Engineer: The target is an ABM domain-containing protein: MYARITHVKMTDVKAAVERINENKHLMTEMTGWISSRIVQVSDDEAMGIGFFQTKEDYEASEEQFGKIMGVMKDFMAGPPDVKSGNVLFHHEA
The starting binder is an antibody Fv: VH: EVQLVQSGAEVKKPGESLRISCKGSGYTFTSYSITWVRQMPGKGLEWMGRIDPKRSITNYSPSFQGHVTISADKSISTAYLQWSSLKASDTAMYYCARPLNKKRLVPAYWGQGTLVTVSS VL: DIQMTQSPSSLSASVGDRVTITCRASQSFFSFYNWYQQKPGKAPKLLIYADKKLQSGVPSRFSGSGSGTDFTLTISSLQPEDFATYYCQQWVSPPLRTFGQGTKVEIK

Here is the predicted structure of the unmutated complex.
């Protein structure tokens, strides 16, 4: 399991999330995508975590991720800070 | 009025150390990152790196990682660009820049530049 | 690593000419494209940010357009004060904030 972690400075976090909710189909088009969460970490900052079956699936998702970020571009103060890595611990309720 | 005032021109020899400065005024210094840009004589602009002075977080271009140190002293609203050992290829104009505002983080306020000349 | 290619590297034009400068990224990343003007001995001046948004105080003859990896700065009717060097910048996550090599616009 592999994850993309995205930190974004936003001009309007609520509007960005609304735009993503209107375009959720873009995520389902990524082969091997498992789930995503977006967390508001301050008034003007959001962090997203997307999970993929494999690193190869994550790498193949980069073009589609650009389209997803493009949906929110008008609400971003600047480009995202993106990190990725292997998921070392996974436990569900 | 937002201003970035850089230290004066420097003439140095290879192997010497140097620290140049960028002093911000007219705004809360810790609220904005400072970006450093190099311009070699007759050449284009090169993004070197940035510092978030509130958190002391730096990011470097791969071309400059390990070759320069970016730092800040928030008590005097000043960012620094530093070399431990200058090379002749460090001869260039160096600019600092600050974001336009909180909603548009594009660098828009620029210092006047610091000319660094490194020659034998 | 991302490389930015501006075309042309230089051009000669007359006052009143329409000038088009292109910028092409080597890779398709989500990014913001900025455009700067620089005159000899002066710091760069922001013209266009976030692909097409005009900075305050910049004349409306300047415009930005494009998508993906291909972006364009247009000067609709060149003025005497527009003779300068123009830089695009691909503004992505750190450390990938690369300028194009520049386009010098000279008087014909």
């Amino acid at each position: 399991m592999y994850a993309r972690i995205t930190h974004v400075k936003m001009t309007d976090v609520k509007a960005a999330v609304e735009r993503i909710n209107e375009n959720k189909h873009l995520m389902t088009e990524m082969t091997g995508w498992i789930s995503s969460r977006i967390v508001q970490v301050s008034d003007d900052e959001a962090m997203g975590i997307g999970f993929f079956q494999t690193k190869e699936d994550y790498e193949a998702s980069e073009e589609q991720f650009g389209k997803i970020m493009g949906v929110m571009k008008d609400f971003m103060a600047g480009p995202p800070d993106v990190k990725s890595g292997n998921v070392l611990f996974h436990h569900e309720a | 009025e937002v201003q970035l005032v850089q230290s004066g021109a420097e003439v140095k020899k290879p192997g010497e150390s140097l620290r140049i400065s960028c002093k911000g005024s007219g705004y809360t210094f810790t609220s904005y990152s400072i970006t450093w840009v190099r311009q070699m004589p007759g050449k284009g602009l090169e993004w070197m790196g940035r510092i978030d002075p509130k958190r002391s977080i730096t990011n470097y271009s791969p071309s400059f990682q390990g070759h320069v140190t970016i730092s800040a002293d928030k008590s005097i609203s000043t960012a620094y660009l530093q070399w431990s050992s200058l090379k002749a290829s460090d001869t260039a104009m160096y600019y600092c820049a600050r974001p336009l505002n909180k909603k548009r983080l594009v660098p828009a306020y620029w210092g006047q530049g610091t000319l660094v000349t490194v020659s034998s | 690593d991302i490389q930015m290619t501006q075309s042309p590297s230089s051009l000669s034009a007359s006052v009143g000419d329409r000038v088009t400068i292109t910028c092409r990224a080597s890779q398709s990343f989500f990014s913001f494209y900025n455009w700067y003007q620089q005159k000899p001995g002066k710091a760069p001046k922001l013209l266009i940010y976030a692909d097409k948004k005009l900075q305050s105080g910049v004349p409306s003859r300047f415009s930005g357009s494009g998508s993906g990896t291909d972006f364009t700065l247009t000067i609709s009717s060149l003025q005497p004060e527009d003779f300068a060097t123009y830089y695009c910048q691909q503004w992505v996550s750190p450390p990938l904030r690369t300028f194009g090599q520049g386009t010098k616009v000279e008087i014909k």
Where do they meet?

Analyst: Along a target helix, the loop after it, and a stretch around Lys9. With each chain numbered sequentially, light Phe30, Phe32 and Trp91 cover a patch between target Met69 and Pro80, while light Ser31 and Asp51 engage target Lys73. Heavy CDR-H3 reaches target Lys9, Thr11 and Ala77. All structures and binding effects here are computed, not measured, and may be mistaken.

Engineer: How does the first trial, light p.Asp51Asn, rank against the start?

Analyst: Below it in predicted binding. Light Asp51, in CDR-L2, forms a salt bridge with target Lys73. Asparagine has a similar shape without the charge, which suggests that the charge matters, though the variant cannot be placed reliably.

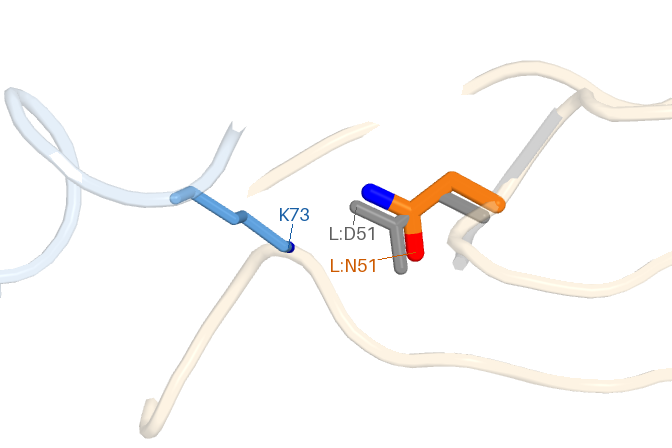
Light p.Asp51Asn is overlaid on the earlier pose by target Lys73, with the old side chain gray, the new one orange and the target's residues blue. These views use one predicted model apiece and draw its polar contacts as dashes; some don't hold up in repeat predictions, and the text doesn't count them.

Engineer: Do light p.Phe30Trp and p.Phe32Ser together strengthen or weaken binding?

Analyst: They are predicted to weaken it greatly. In CDR-L1, Phe30 lies against target Met69, Gly70, Lys73, Met76 and Pro80, and Phe32 against target Lys73, Met76, Gly78 and Pro79. The new contacts are uncertain. Tryptophan may crowd this largely nonpolar patch, or serine may leave it uncovered.

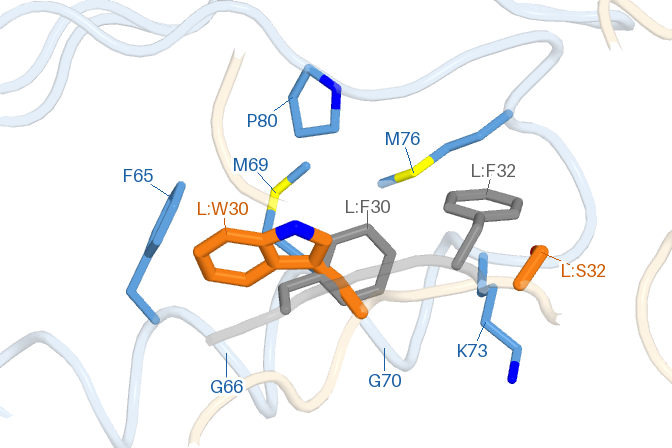
Light p.Phe30Trp and p.Phe32Ser appear with target Met69, Lys73, Met76 and Pro80.

Engineer: True or false: with heavy p.Arg55His, the antibody binds less well.

Analyst: False; it is predicted to bind about as well. Neither side chain at this CDR-H2 position keeps contact with the target. The start remains the best design so far.

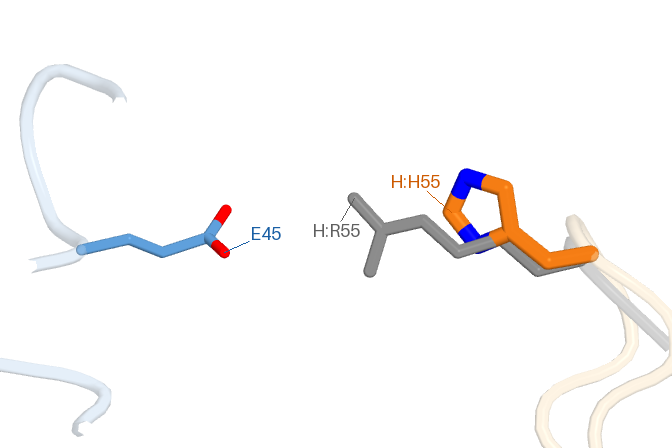
Heavy p.Arg55His is shown with target Glu45.

Engineer: How does light p.Asp51Arg look?

Analyst: Very poor; modelled binding deteriorates sharply. No dependable pose emerges, but replacing the salt bridge partner of target Lys73 with a positive, bulkier residue plausibly turns attraction into repulsion.

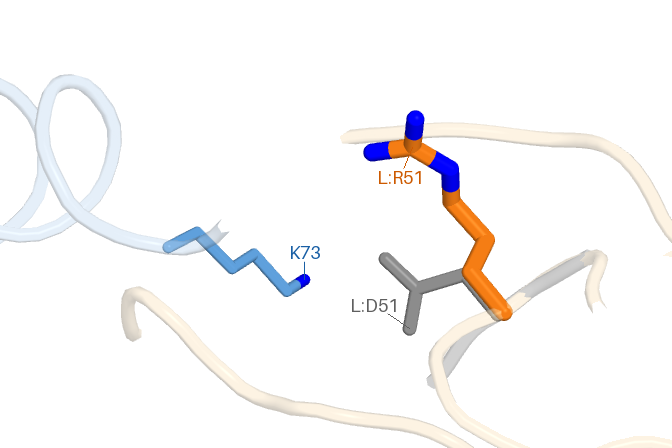
Light p.Asp51Arg is laid onto the earlier pose beside target Lys73.

Engineer: What would you expect from heavy p.Leu105Tyr with light p.Phe30Val, p.Phe32Met and p.Asp51Ser?

Analyst: Expect much weaker binding. Heavy Leu105 rests against target Lys9 and Ala77, sharing a backbone hydrogen bond with Ala77. This variant enlarges it while removing both phenylalanine rings and the salt bridge to target Lys73. Its geometry is unresolved, and no single mutation can be blamed.

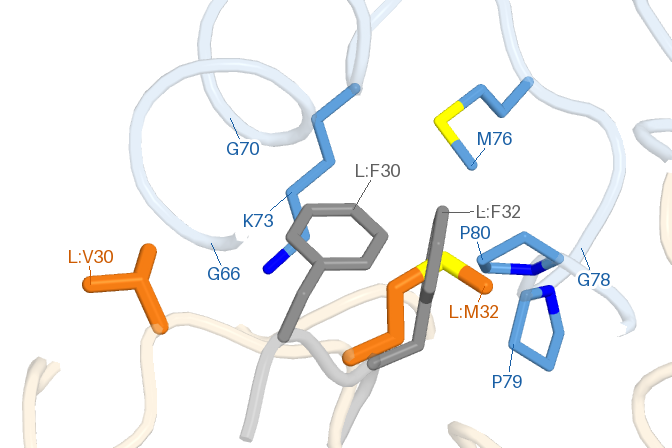
Light p.Phe30Val and p.Phe32Met are overlaid on the earlier pose near target Lys73, Met76 and Pro79.

Engineer: Heavy p.Arg104Asn with p.Leu105Arg: good idea or bad?

Analyst: Bad, by the prediction; binding drops. Heavy Arg104 only grazes target Ala77, while heavy Leu105 sits against it and target Lys9. An arginine beside that lysine could be unfavorable, but there is no trustworthy pose to confirm this.

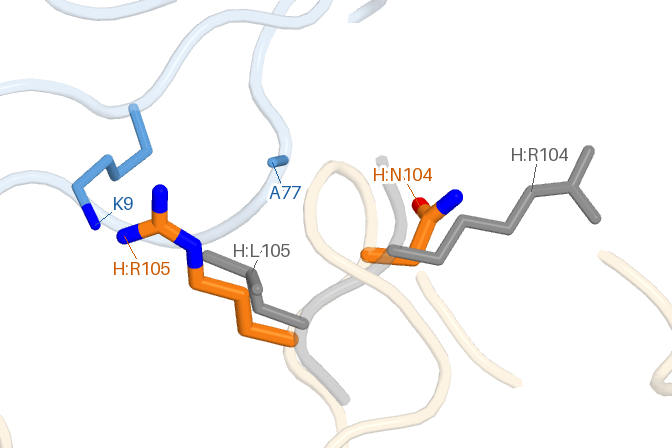
Heavy p.Arg104Asn and p.Leu105Arg are laid onto the earlier pose by target Lys9 and Ala77.

Engineer: Where does heavy p.Leu105Asp with light p.Phe30Tyr, p.Tyr33Leu and p.Trp91Glu rank?

Analyst: About level with the best design so far in predicted binding, so it is not kept. The pose shifts. Heavy Asp105 only brushes target Ala77, light Tyr30 moves to target Phe65 and Val82, and light Glu91 keeps the tryptophan's contact with target Pro79 but not Gly78. Light position 33 has no lasting contact either way.

Gains elsewhere may offset the losses: heavy Arg104 hydrogen bonds to the backbone of target Met76 and leans on Ala77, while light Ser93 settles against target Pro79.

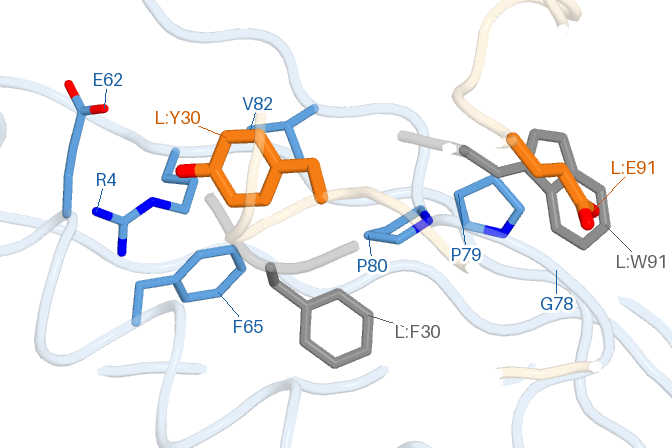
Light p.Phe30Tyr and p.Trp91Glu appear with target Phe65, Gly78, Pro79 and Val82.

Engineer: Do heavy p.Arg104Met and light p.Ser93Val strengthen or weaken binding?

Analyst: They are predicted to weaken it. Both original residues make only glancing contact, heavy Arg104 with target Ala77 and light Ser93 with target Pro79, Pro80 and Asp81. With the variant's placement uncertain, the contacts do not explain the loss.

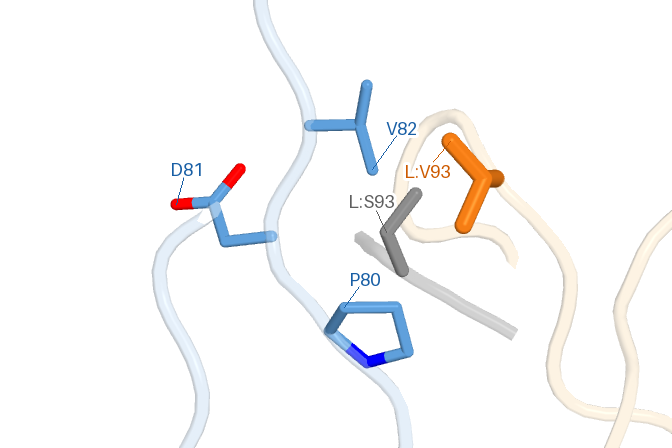
Light p.Ser93Val is overlaid on the earlier pose near target Pro80, Asp81 and Val82.

Engineer: True or false: heavy p.Lys103Leu makes the antibody bind less well.

Analyst: False; predicted binding improves, and this becomes the best design so far. The lysine touches target Thr11, whereas leucine lies against target Asp44 and Ala77. Heavy Lys102 gains a backbone hydrogen bond to target Lys9, and light Pro94 meets target Asp81, although heavy Leu105 loses its packing and hydrogen bond with target Ala77. A compact nonpolar side chain seems to seat CDR-H3 better.

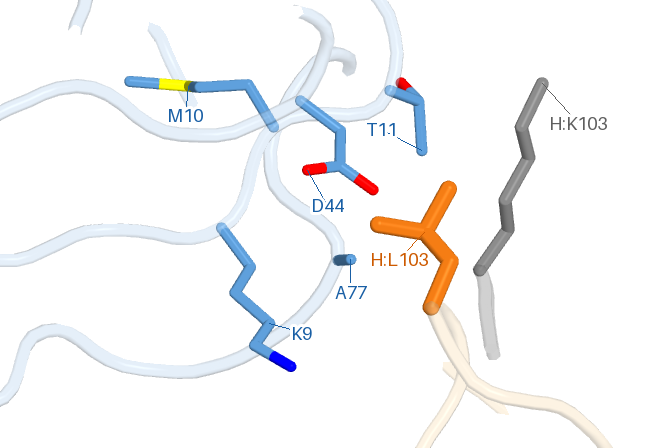
Heavy p.Lys103Leu is shown with target Lys9, Thr11, Asp44 and Ala77, the old binder laid onto the new pose.

Engineer: From there, how does heavy p.Leu103Tyr look?

Analyst: Poor; computed binding falls steeply. Tyrosine leaves target Asp44 and Ala77 for Thr11. Heavy Leu105 regains its hold on target Ala77, but heavy Lys102 loses its bond to target Lys9. Perhaps the ring cannot fit where leucine does, returning the loop to its earlier arrangement.

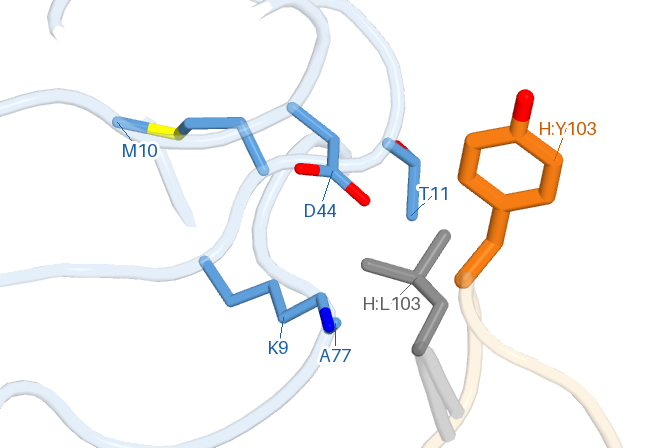
Heavy p.Leu103Tyr appears with target Lys9, Thr11, Asp44 and Ala77.

Engineer: What should I expect from heavy p.Leu105Ile with light p.Phe30Ile, p.Phe32Trp and p.Ser93Lys?

Analyst: Expect far weaker binding. Heavy Leu105 and light Ser93 only skim the target here, while the light phenylalanines cover the patch around target Met76. Reshaping that pair is a plausible cause, but the mutations come together and yield no reliable pose.

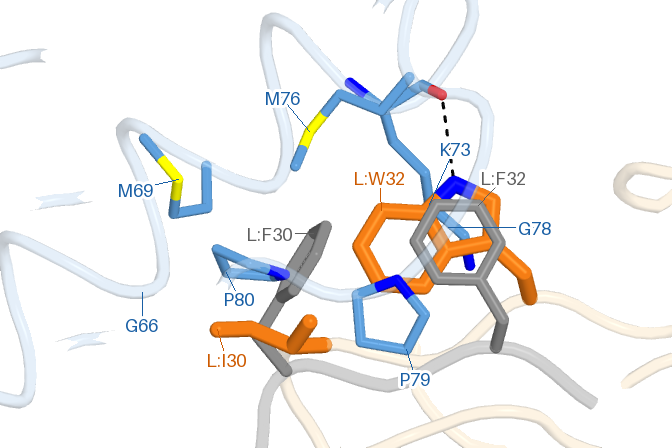
Light p.Phe30Ile and p.Phe32Trp are shown with target Met69, Lys73, Met76 and Pro79.

Engineer: Heavy p.Arg104Phe with p.Val106Ala: good idea or bad?

Analyst: Good; predicted affinity rises, and both carry forward. Heavy Phe104 keeps the arginine's contact with target Ala77 and adds Thr11, while heavy Leu103 now reaches target Lys9. The ring may suit the methyl groups of threonine and alanine. Heavy position 106 has no stable contact before or after, but could contribute indirectly.

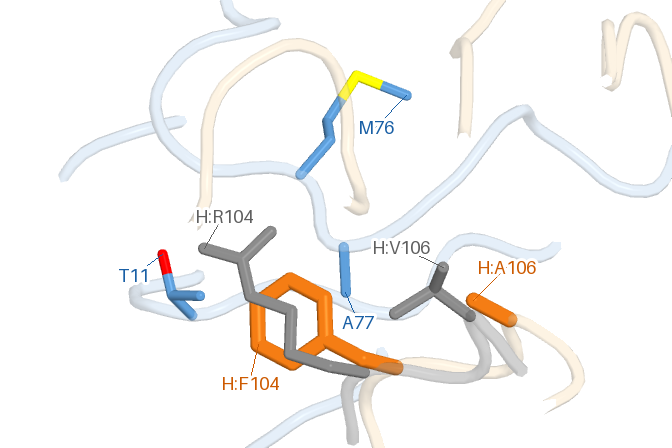
Heavy p.Arg104Phe and p.Val106Ala appear with target Thr11, Met76 and Ala77.

Engineer: How does the trial of light p.Phe30His, p.Ser31Ala, p.Val92Glu and p.Pro94Leu rank?

Analyst: Far below the best design so far, as modelled. Light His30 keeps target Met69 and Pro80 but loses Gly70, Lys73 and Met76. Light Leu94 gives up target Asp81, and light Trp91 loses target Gly78. Light Ala31 preserves the backbone hydrogen bond to target Lys73, and light position 92 still grazes target Pro79.

Light Phe29 gains target Gly66, and light Ser93 hydrogen bonds to the backbone of target Pro80, but the lost packing apparently outweighs these.

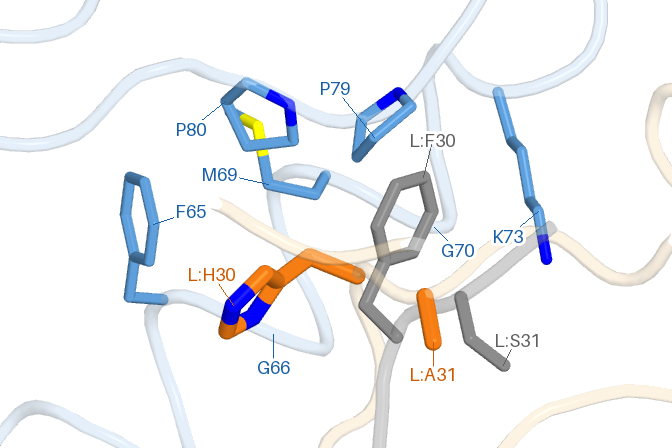
Light p.Phe30His and p.Ser31Ala are shown with target Met69, Gly70, Lys73 and Pro80.

Engineer: Does heavy p.Phe104Ile with light p.Phe30Ile, p.Ser31Gln and p.Pro94Met strengthen or weaken binding?

Analyst: It is predicted to weaken it severely. The mutations remove the rings against target Thr11 and Met69, and alter residues meeting target Lys73 and Asp81. Branched isoleucines may be poor substitutes for flat rings, though the new contacts are unknown and the effects inseparable.

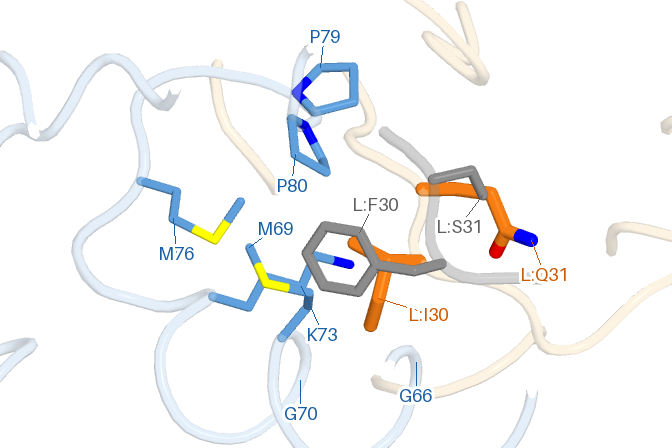
Light p.Phe30Ile and p.Ser31Gln appear with target Met69, Lys73, Met76 and Pro80.

Engineer: True or false: with light p.Phe29Leu, p.Phe30Tyr, p.Trp91Glu and p.Pro95Ser, binding is no longer as good.

Analyst: False; it is predicted to be better, and all four are kept. Light Leu29 meets target Gly66, where phenylalanine has no steady partner. Light Tyr30 retains target Met69 and Pro80, trading Gly70, Lys73 and Met76 for Phe65 and Gly66. Light Glu91 holds target Pro79 but not Gly78, and light position 95 still makes no lasting contact.

CDR-L1 may fit the helix better. However, light Tyr30 and Glu91 also occur in the earlier trial that comes out level, so any benefit may depend on the accompanying residues.

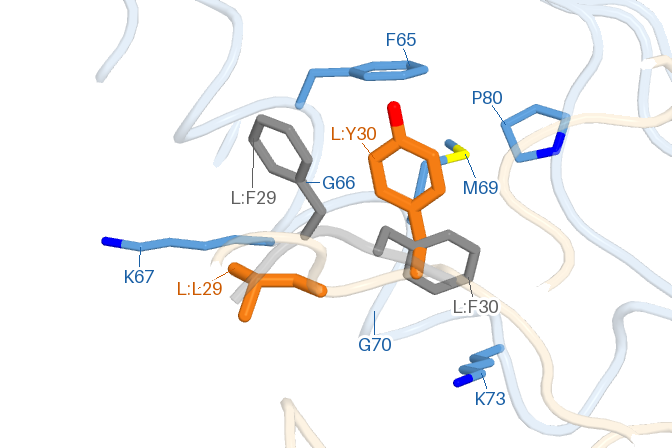
Light p.Phe29Leu and p.Phe30Tyr are shown with target Phe65, Gly66, Met69 and Pro80.

Engineer: What would you expect from heavy p.Lys54Gly?

Analyst: Expect roughly unchanged binding. Neither residue at this CDR-H2 position engages the target consistently, and the mutation is not kept.

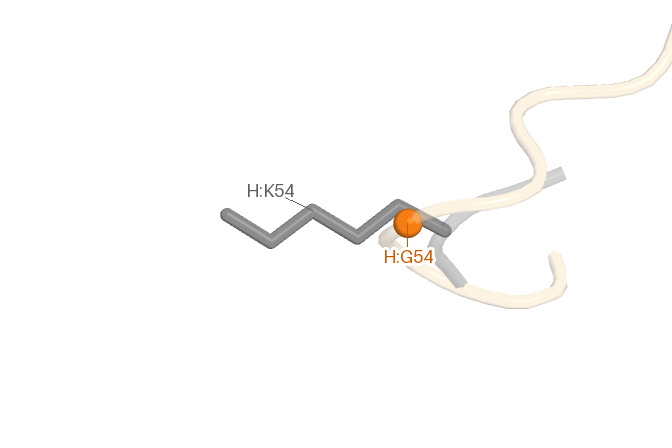
Heavy p.Lys54Gly is shown with no target residue near enough to draw.

Engineer: Which design is best overall?

Analyst: The one with heavy p.Lys103Leu, p.Arg104Phe and p.Val106Ala, plus light p.Phe29Leu, p.Phe30Tyr, p.Trp91Glu and p.Pro95Ser. It is predicted to bind far better than the start, with a confidently modelled interface.
Its sequence is: VH: EVQLVQSGAEVKKPGESLRISCKGSGYTFTSYSITWVRQMPGKGLEWMGRIDPKRSITNYSPSFQGHVTISADKSISTAYLQWSSLKASDTAMYYCARPLNKLFLAPAYWGQGTLVTVSS VL: DIQMTQSPSSLSASVGDRVTITCRASQSLYSFYNWYQQKPGKAPKLLIYADKKLQSGVPSRFSGSGSGTDFTLTISSLQPEDFATYYCQQEVSPSLRTFGQGTKVEIK

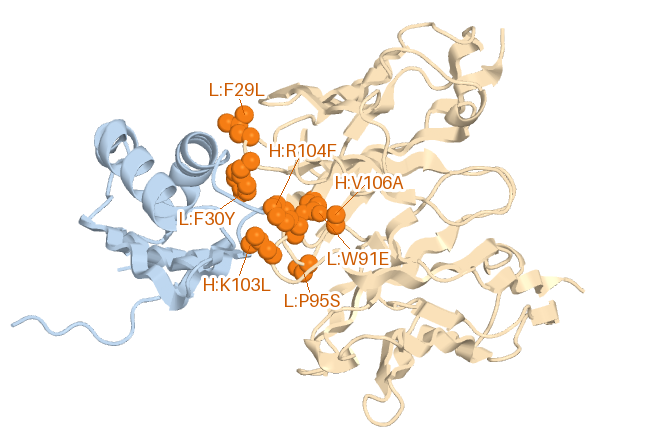
The whole final complex shows the target in pale blue, the binder in pale orange, and side chains that differ from the start as orange spheres.

Engineer: So what does this target want from a binder?

Analyst: On the light chain, the predictions favor phenylalanine or tyrosine at 30 against target Met69 and Pro80, and phenylalanine at 32 against target Met76 and Pro79. Target Lys73 is best served by negatively charged light Asp51, alongside a backbone hydrogen bond from light 31. Light Leu29, Glu91 and Pro94 complete that surface, though none is tested alone. On the heavy chain, they favor leucine at 103 against target Lys9, Asp44 and Ala77, and phenylalanine at 104 against target Thr11 and Ala77, accompanied by heavy Ala106.

They argue against asparagine or arginine at light 51 and tyrosine at heavy 103. Every combination that replaces light Phe32, or puts tryptophan, histidine, valine or isoleucine at light 30, also fares much worse. The mutations at heavy 54 and 55 make little predicted difference.